# Tuning a minibinder against ribosomal protein mL53

The target is large ribosomal subunit protein mL53 from Saccharomycetales.

Target sequence: MITKYFTSVSVKFNPFSQGAKTARLFLSRIPPSMKSTCKINYQVLDSKSKSTPLIEVTYKDKHKQNLDPESVTFKELTDKLDEHSRKLALQDAISE

Starting binder: NHMSEQELKEKEFLEFAQEVKKAIDEDDLSEEKKKEYKDIINALINAMYESPKRLMRVATELAPKAEGHPGLQTFVEIAMALAASQ

Predicted complex (target, then binder):
């Protein structure tokens, strides 16, 4: 998972649901070094919450990626997030 | 073989504990720091089996030590949510 270009991470999930695994894995894989460069927020949901599960990532270029963590595996989530990170990495390489 | 809602929550908490332990082992951290973080996880697991009040107290006391690790910090806050749900 490429985290270099993340500036904000927001996670809403129910940690006690059957579909919680992707969100738990995502949160567990946030490197300690990222805390200094990225704003990290999460909200614990329960069965009475009006909000639905969501992962939102904001990149350095202000691009936002939204995904339902209960609809994808952790690998699918990271592959999706890495798509934009690789675009930004290419832009950096061309500009330098 | 029916699991109560509480037993299901405890199962999910234990699964998350193992996920965070694995992530800690794979982090670029000293062996002493890895042990320190895993000891926090084990203390929370033990407190969960004692009582909701004990779990909340231990999670509150250990939260400052988890601030350096987002995955562990998340686990501590989920421990508080588990205690409060009871």
């Amino acid at each position: 998972m490429i985290t270099k270009y993340f500036t904000s991470v927001s996670v809403k999930f129910n940690p006690f649901s059957q579909g919680a695994k992707t969100a738990r894995l995502f949160l567990s894989r946030i490197p300690p070094s990222m805390k200094s460069t990225c704003k990290i927020n999460y909200q614990v949901l329960d069965s009475k919450s009006k909000s639905t599960p969501l992962i939102e990532v904001t990149y350095k270029d202000k691009h936002k990626q939204n995904l339902d963590p209960e609809s994808v595996t952790f690998k699918e989530l990271t592959d999706k997030l890495d798509e934009h990170s690789r675009k930004l990495a290419l832009q950096d390489a061309i500009s330098e | 073989n029916h699991m109560s809602e509480q037993e299901l929550k405890e199962k999910e908490f234990l699964e998350f504990a193992q996920e965070v332990k694995k992530a800690i082992d794979e982090d670029d951290l000293s062996e002493e720091k890895k042990k320190e973080y895993k000891d926090i996880i084990n203390a929370l697991i033990n407190a969960m089996y004692e009582s909701p009040k004990r779990l909340m107290r231990v999670a509150t006391e250990l939260a400052p030590k988890a601030e350096g690790h987002p995955g562990l910090q998340t686990f501590v806050e989920i421990a508080m949510a588990l205690a409060a749900s009871q």

All structures and binding changes here are computed predictions, not measurements.

## Trial 1

Problem: What does mutating Glu12 to Leu, in the binder's first helix, do?

Solution: Predicted affinity rises sharply, and the mutation is kept. Leucine gives up a salt bridge to target Arg24 but still touches target Phe16 and adds Ser17. A nonpolar side chain probably suits this aromatic neighbor better than an acid.

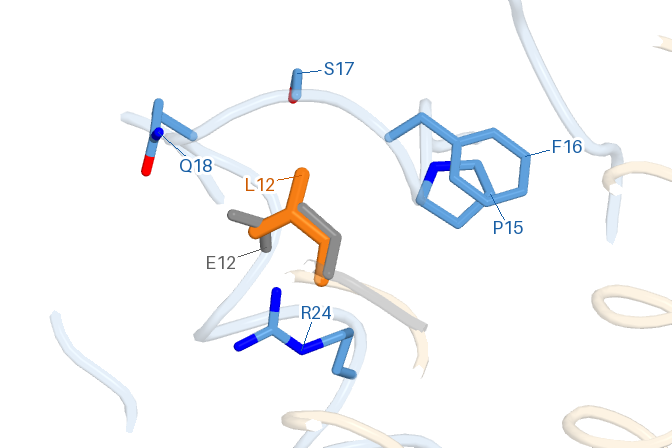
Glu12 to Leu, old side chain gray and new orange, with target Phe16, Ser17 and Arg24 in blue. These views use one predicted model apiece and draw its polar contacts as dashes; the text follows the consensus of the predictions, so the two can differ.

## Trial 2

Problem: How does Leu82 to Trp, in the binder's fourth helix, compare?

Solution: The prediction is about level, so leucine stays. Both side chains lie against target Phe16, and the larger one finds no additional partner.

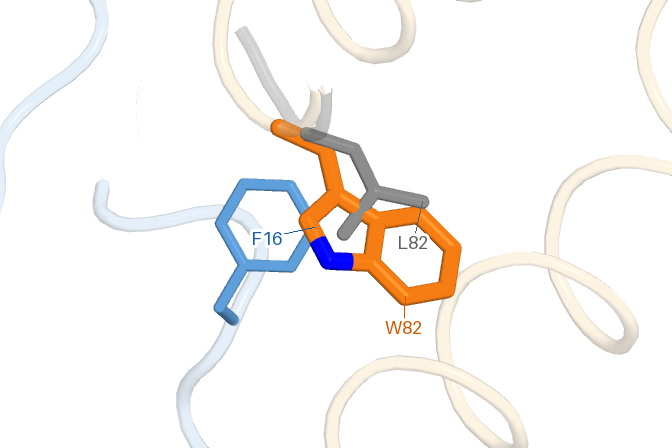
Leu82 to Trp beside target Phe16.

## Trial 3

Problem: What about Glu26 to Tyr, in the first helix?

Solution: It comes out far behind in the prediction. Glutamate forms a salt bridge with target Arg29, which neutral tyrosine cannot replace. That may explain the loss, but the variant cannot be placed reliably.

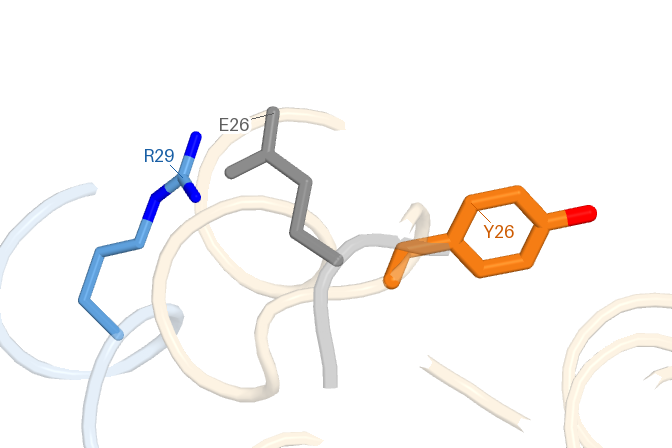
Glu26 to Tyr, overlaid on the earlier design's pose, near target Arg29.

## Trial 4

Problem: What happens with Leu12 to Tyr and binder Phe16 to Tyr together?

Solution: Predicted affinity is much higher, and both carry forward. Tyr12 retains leucine's contacts and reaches target Gln18, hydrogen bonding to its backbone. Tyr16 rests on target Arg24, as phenylalanine does. The added reach suggests Tyr12 matters more, though neither mutation is tested alone.

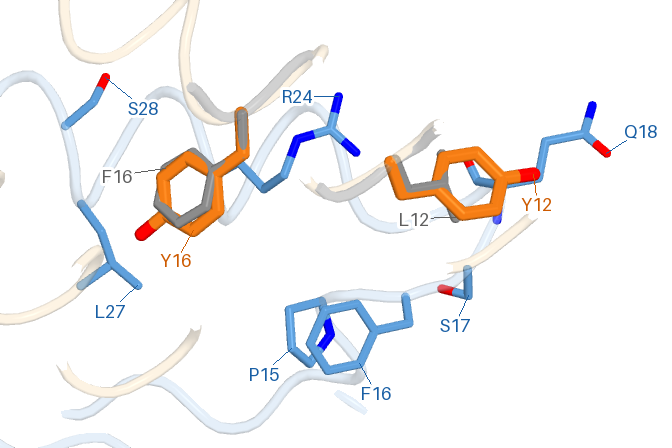
Leu12 to Tyr and Phe16 to Tyr, with target Phe16, Gln18 and Arg24.

## Trial 5

Problem: How do Tyr12 to Ser, Tyr16 to Glu and Glu77 to Val fare?

Solution: They are far inferior by the score, and the binding geometry is uncertain. They remove the rings lying on target Phe16 and Arg24, plus the fourth helix's hydrogen bond to target Tyr42. Any of these losses could matter.

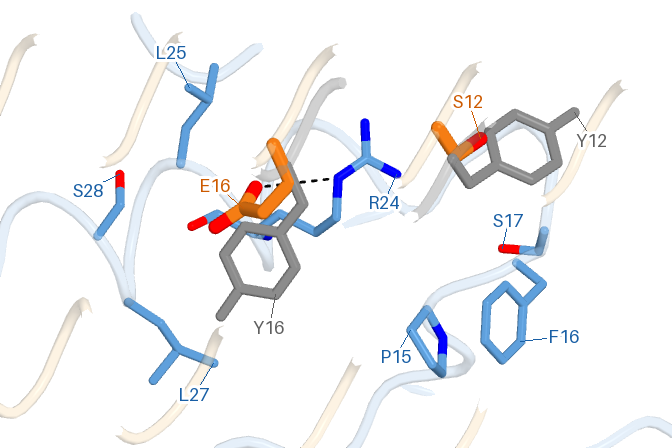
Tyr12 to Ser and Tyr16 to Glu, near target Phe16, Ser17 and Arg24.

## Trial 6

Problem: What if Tyr16 to Glu comes with the loop mutation Glu67 to Trp?

Solution: Predicted affinity falls steeply. In the best design so far, Tyr16 meets target Arg24 and the Glu67 backbone hydrogen bonds to target Lys35. Losing the ring is again a suspect, but there is no trustworthy structure to check.

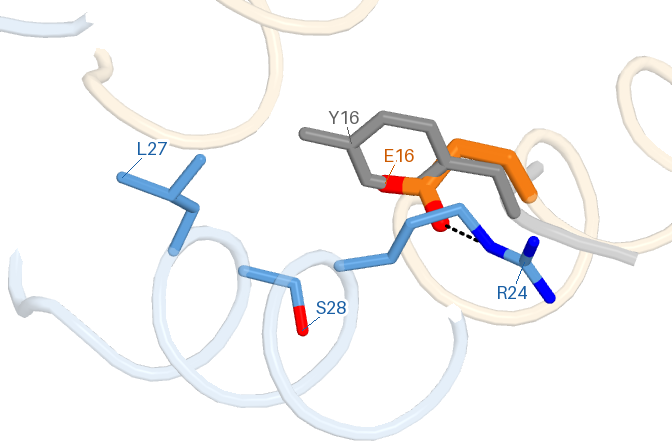
Tyr16 to Glu beside target Arg24, Leu27 and Ser28.

## Trial 7

Problem: What follows from Tyr16 to Phe plus Pro70 to Val and Ile78 to Val in the fourth helix?

Solution: The trio comes out ahead in the prediction and becomes the best design so far. Each position keeps its target partners: Arg24 for position 16; Ile30, Lys35 and Ile40 for 70; Pro15 and Phe16 for 78.

Binder Gly71 gains a backbone hydrogen bond with target Leu27, and Gln73 bonds to target Lys35, while Tyr12 loses its hydrogen bond. Replacing rigid proline may let the helix settle differently, but its effect is not isolated.

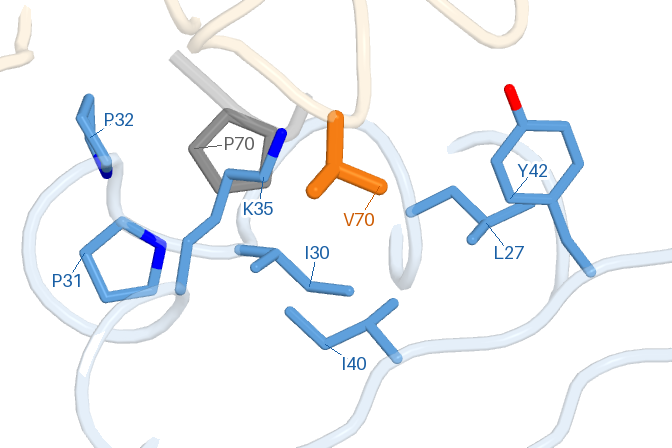
Pro70 to Val among target Leu27, Ile30, Lys35 and Ile40.

## Trial 8

Problem: Where do Glu19 to Val and Val78 to Phe land?

Solution: Far behind in the prediction, with no dependable placement. Valine cannot keep Glu19's salt bridge from the first helix to target Arg24, and phenylalanine might crowd target Pro15 and Phe16.

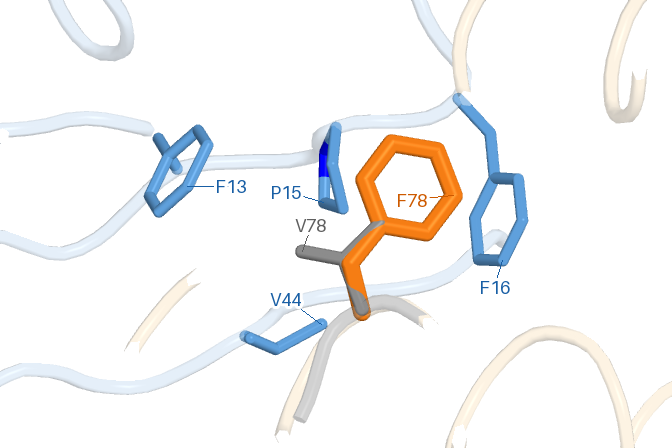
Val78 to Phe near target Phe13, Pro15 and Phe16.

## Trial 9

Problem: What do Glu19 to Leu and Leu82 to Ala change?

Solution: They are predicted to destabilize the complex greatly. Leu19 still touches target Arg24 and Leu25 but loses the salt bridge, while Ala82 offers target Phe16 less surface. Either could be costly.

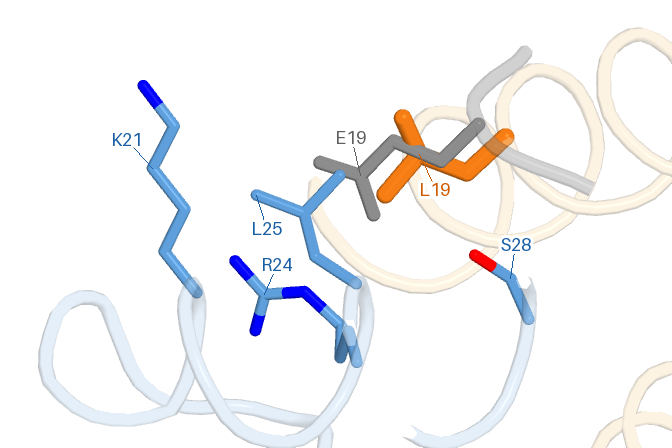
Glu19 to Leu beside target Arg24 and Leu25.

## Trial 10

Problem: How does the first helix take Phe16 to Asn, Glu19 to Asp and Ala23 to Val?

Solution: Predicted affinity is much lower. Asp19 preserves the salt bridge to target Arg24, and Val23 touches target Arg29 as well as Ser28. However, Asn16 meets Arg24 without a ring, and binder Glu15 loses its bridge to that arginine, perhaps loosening the hold on it.

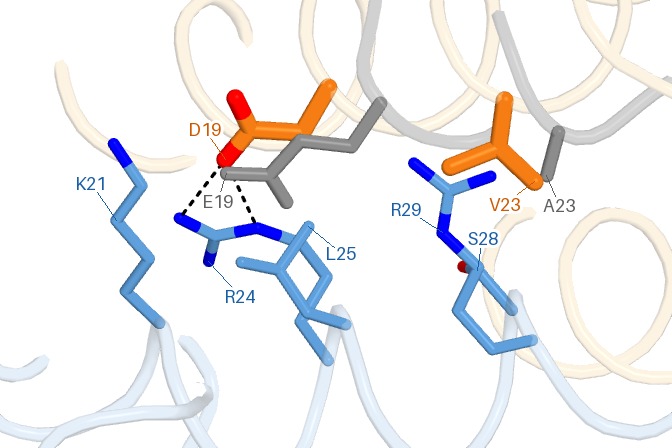
Glu19 to Asp and Ala23 to Val, with target Arg24, Ser28 and Arg29.

## Trial 11

Problem: What comes of Gly68 to Tyr, in a binder loop, with Val70 to Met?

Solution: The pair is inferior by the score. Like glycine, Tyr68 only grazes target Pro32 and Lys35. Met70 extends to target Tyr42, but Gly71's backbone bond and two binder loop residues' contacts with Pro32 disappear. Added bulk may shift the fit.

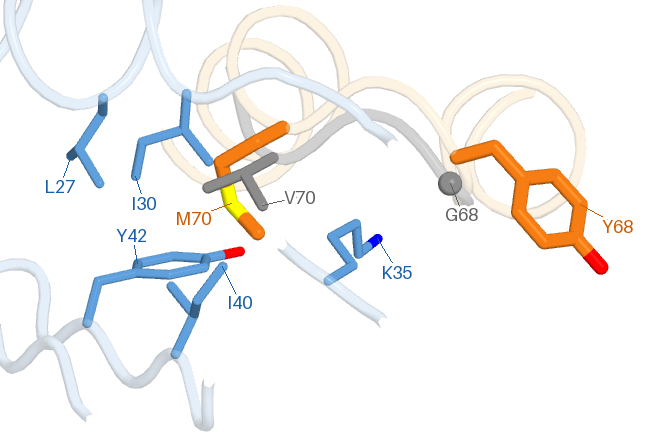
Val70 to Met and Gly68 to Tyr, near target Lys35, Ile40 and Tyr42.

## Trial 12

Problem: What about Tyr12 to Arg, Glu15 to Leu and Leu82 to Glu?

Solution: Predicted affinity falls a long way, although Arg12 hydrogen bonds to target Gln18 and the target Phe16 backbone. Leu15 forfeits a salt bridge with target Arg24, and Glu82 puts charge against target Phe16. Both are plausible costs.

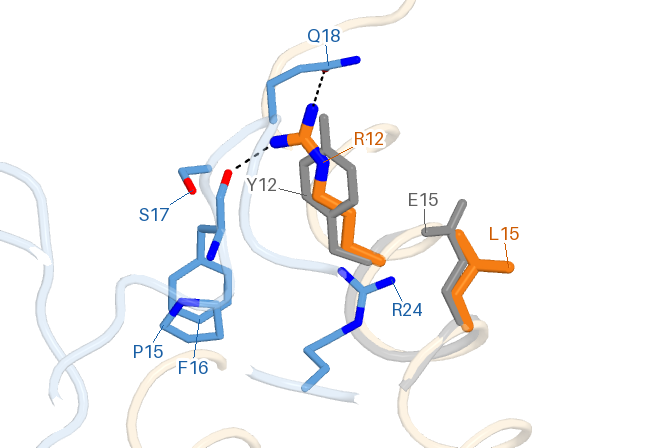
Tyr12 to Arg and Glu15 to Leu, with target Phe16, Gln18 and Arg24.

## Trial 13

Problem: What does Ala23 to Leu do alone?

Solution: It is predicted to destabilize the complex markedly. Either residue touches target Ser28, but with leucine, Glu19's packing against target Arg24, Leu29's contact with target Pro32 and Gly71's backbone bond are lost. The larger side chain seems to nudge the binder out of position.

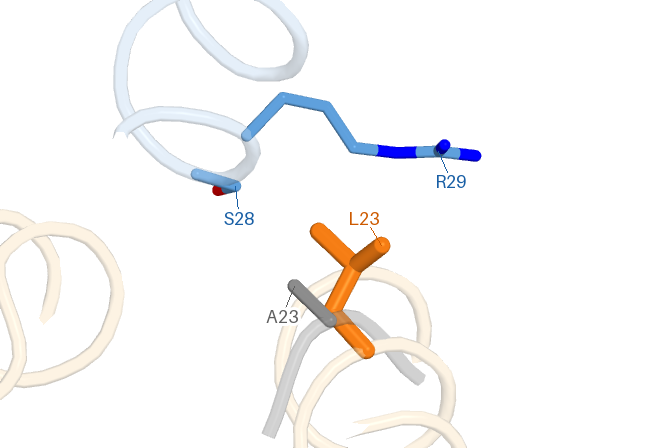
Ala23 to Leu beside target Ser28 and Arg29.

## Trial 14

Problem: How do Tyr12 to Gln, Glu26 to Gln and Glu77 to Gln compare?

Solution: They roughly tie by the score and are not kept. Gln12 stays on target Phe16 and bonds to the target Ser17 backbone. Gln77 keeps target Tyr42 but leaves Val44, and Gln26 drops the bridge to target Arg29. That bridge thus looks dispensable here, so its loss may not explain trial 3.

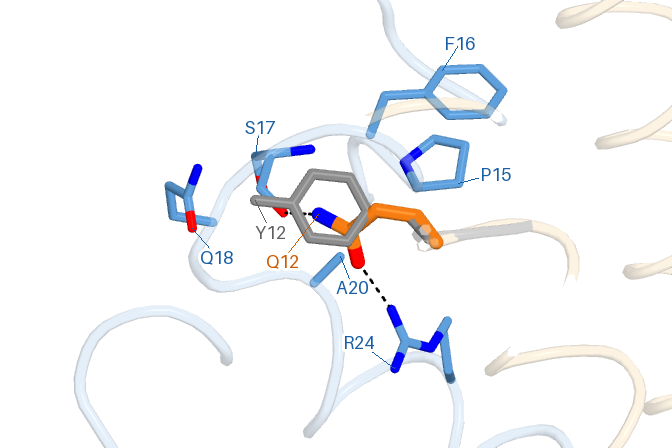
Tyr12 to Gln near target Phe16, Ser17 and Gln18.

## Trial 15

Problem: What is the effect of Tyr12 to Trp?

Solution: Predicted affinity is essentially unchanged, and tyrosine stays. Both rings cover target Phe16, Ser17 and Gln18, so extra size apparently adds little.

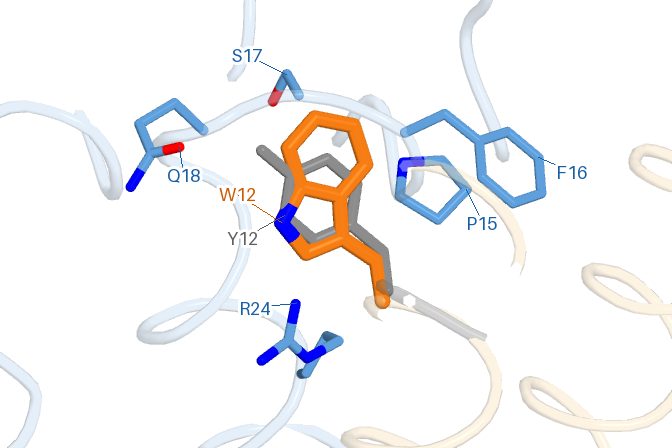
Tyr12 to Trp beside target Phe16, Ser17 and Gln18.

## Trial 16

Problem: What happens with Val70 to Phe and Leu82 to Gln?

Solution: This variant comes out far behind in the prediction. Phe70 trades target Lys35 for Leu27 and Tyr42, while Gly71's backbone bond and loop contacts with target Pro32 vanish. Crowding may contribute, as may polar Gln82 against target Phe16.

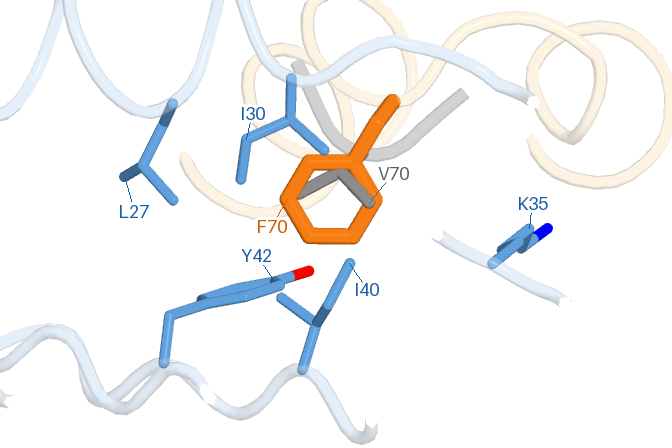
Val70 to Phe among target Leu27, Ile30, Ile40 and Tyr42.

## Trial 17

Problem: What if Val70 to Phe accompanies binder Phe16 to Asp?

Solution: Predicted affinity is far lower. Phe70 keeps valine's partners. Asp16 gains a salt bridge to target Arg24, but Glu15 and Glu19 lose theirs, with Glu19 turning to target Lys21. An acid replacing the ring may simply compete with its neighbors.

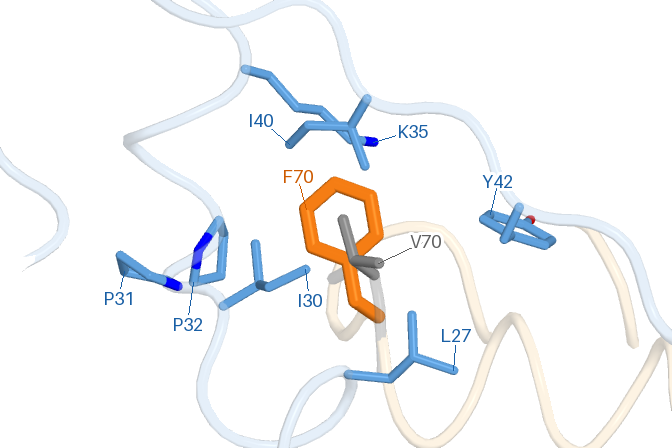
Val70 to Phe near target Ile30, Lys35 and Ile40.

## What this target wants

The best design overall comes from trial 7, with predicted affinity far above the start. It carries Glu12 to Tyr, Pro70 to Val and Ile78 to Val.

Final binder: NHMSEQELKEKYFLEFAQEVKKAIDEDDLSEEKKKEYKDIINALINAMYESPKRLMRVATELAPKAEGHVGLQTFVEVAMALAASQ

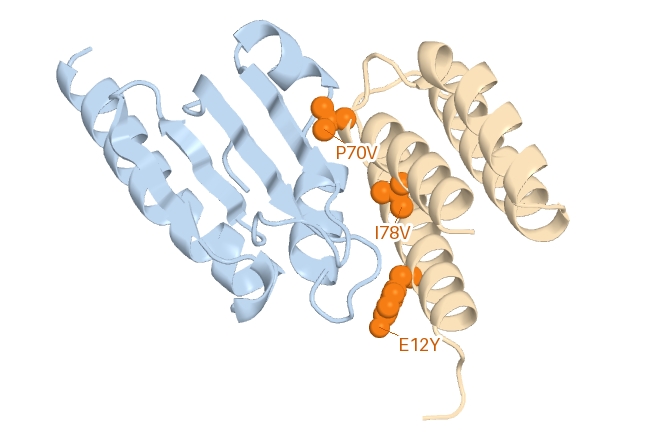
The final complex, target pale blue and binder pale orange, with side chains that differ from the start as orange spheres.

Around target Phe16, the predictions favor an uncharged residue at binder position 12, with tyrosine and tryptophan about equal, alongside nonpolar Val78 and Leu82. Around target Arg24, they favor an aromatic ring at binder position 16, flanked by Glu15 and Glu19.

Elsewhere they favor compact side chains: Ala23 against target Ser28, and Val70 against target Ile30, Lys35 and Ile40, where neighboring Gly71 can bond to the target backbone.

The clearest things to avoid are leucine at binder position 23 and tyrosine at 26. The predictions also disfavor bulk at 70, losing the ring at 16, replacing Glu15 or Glu19, and small or polar residues at 82, though these lessons rest on combined mutations.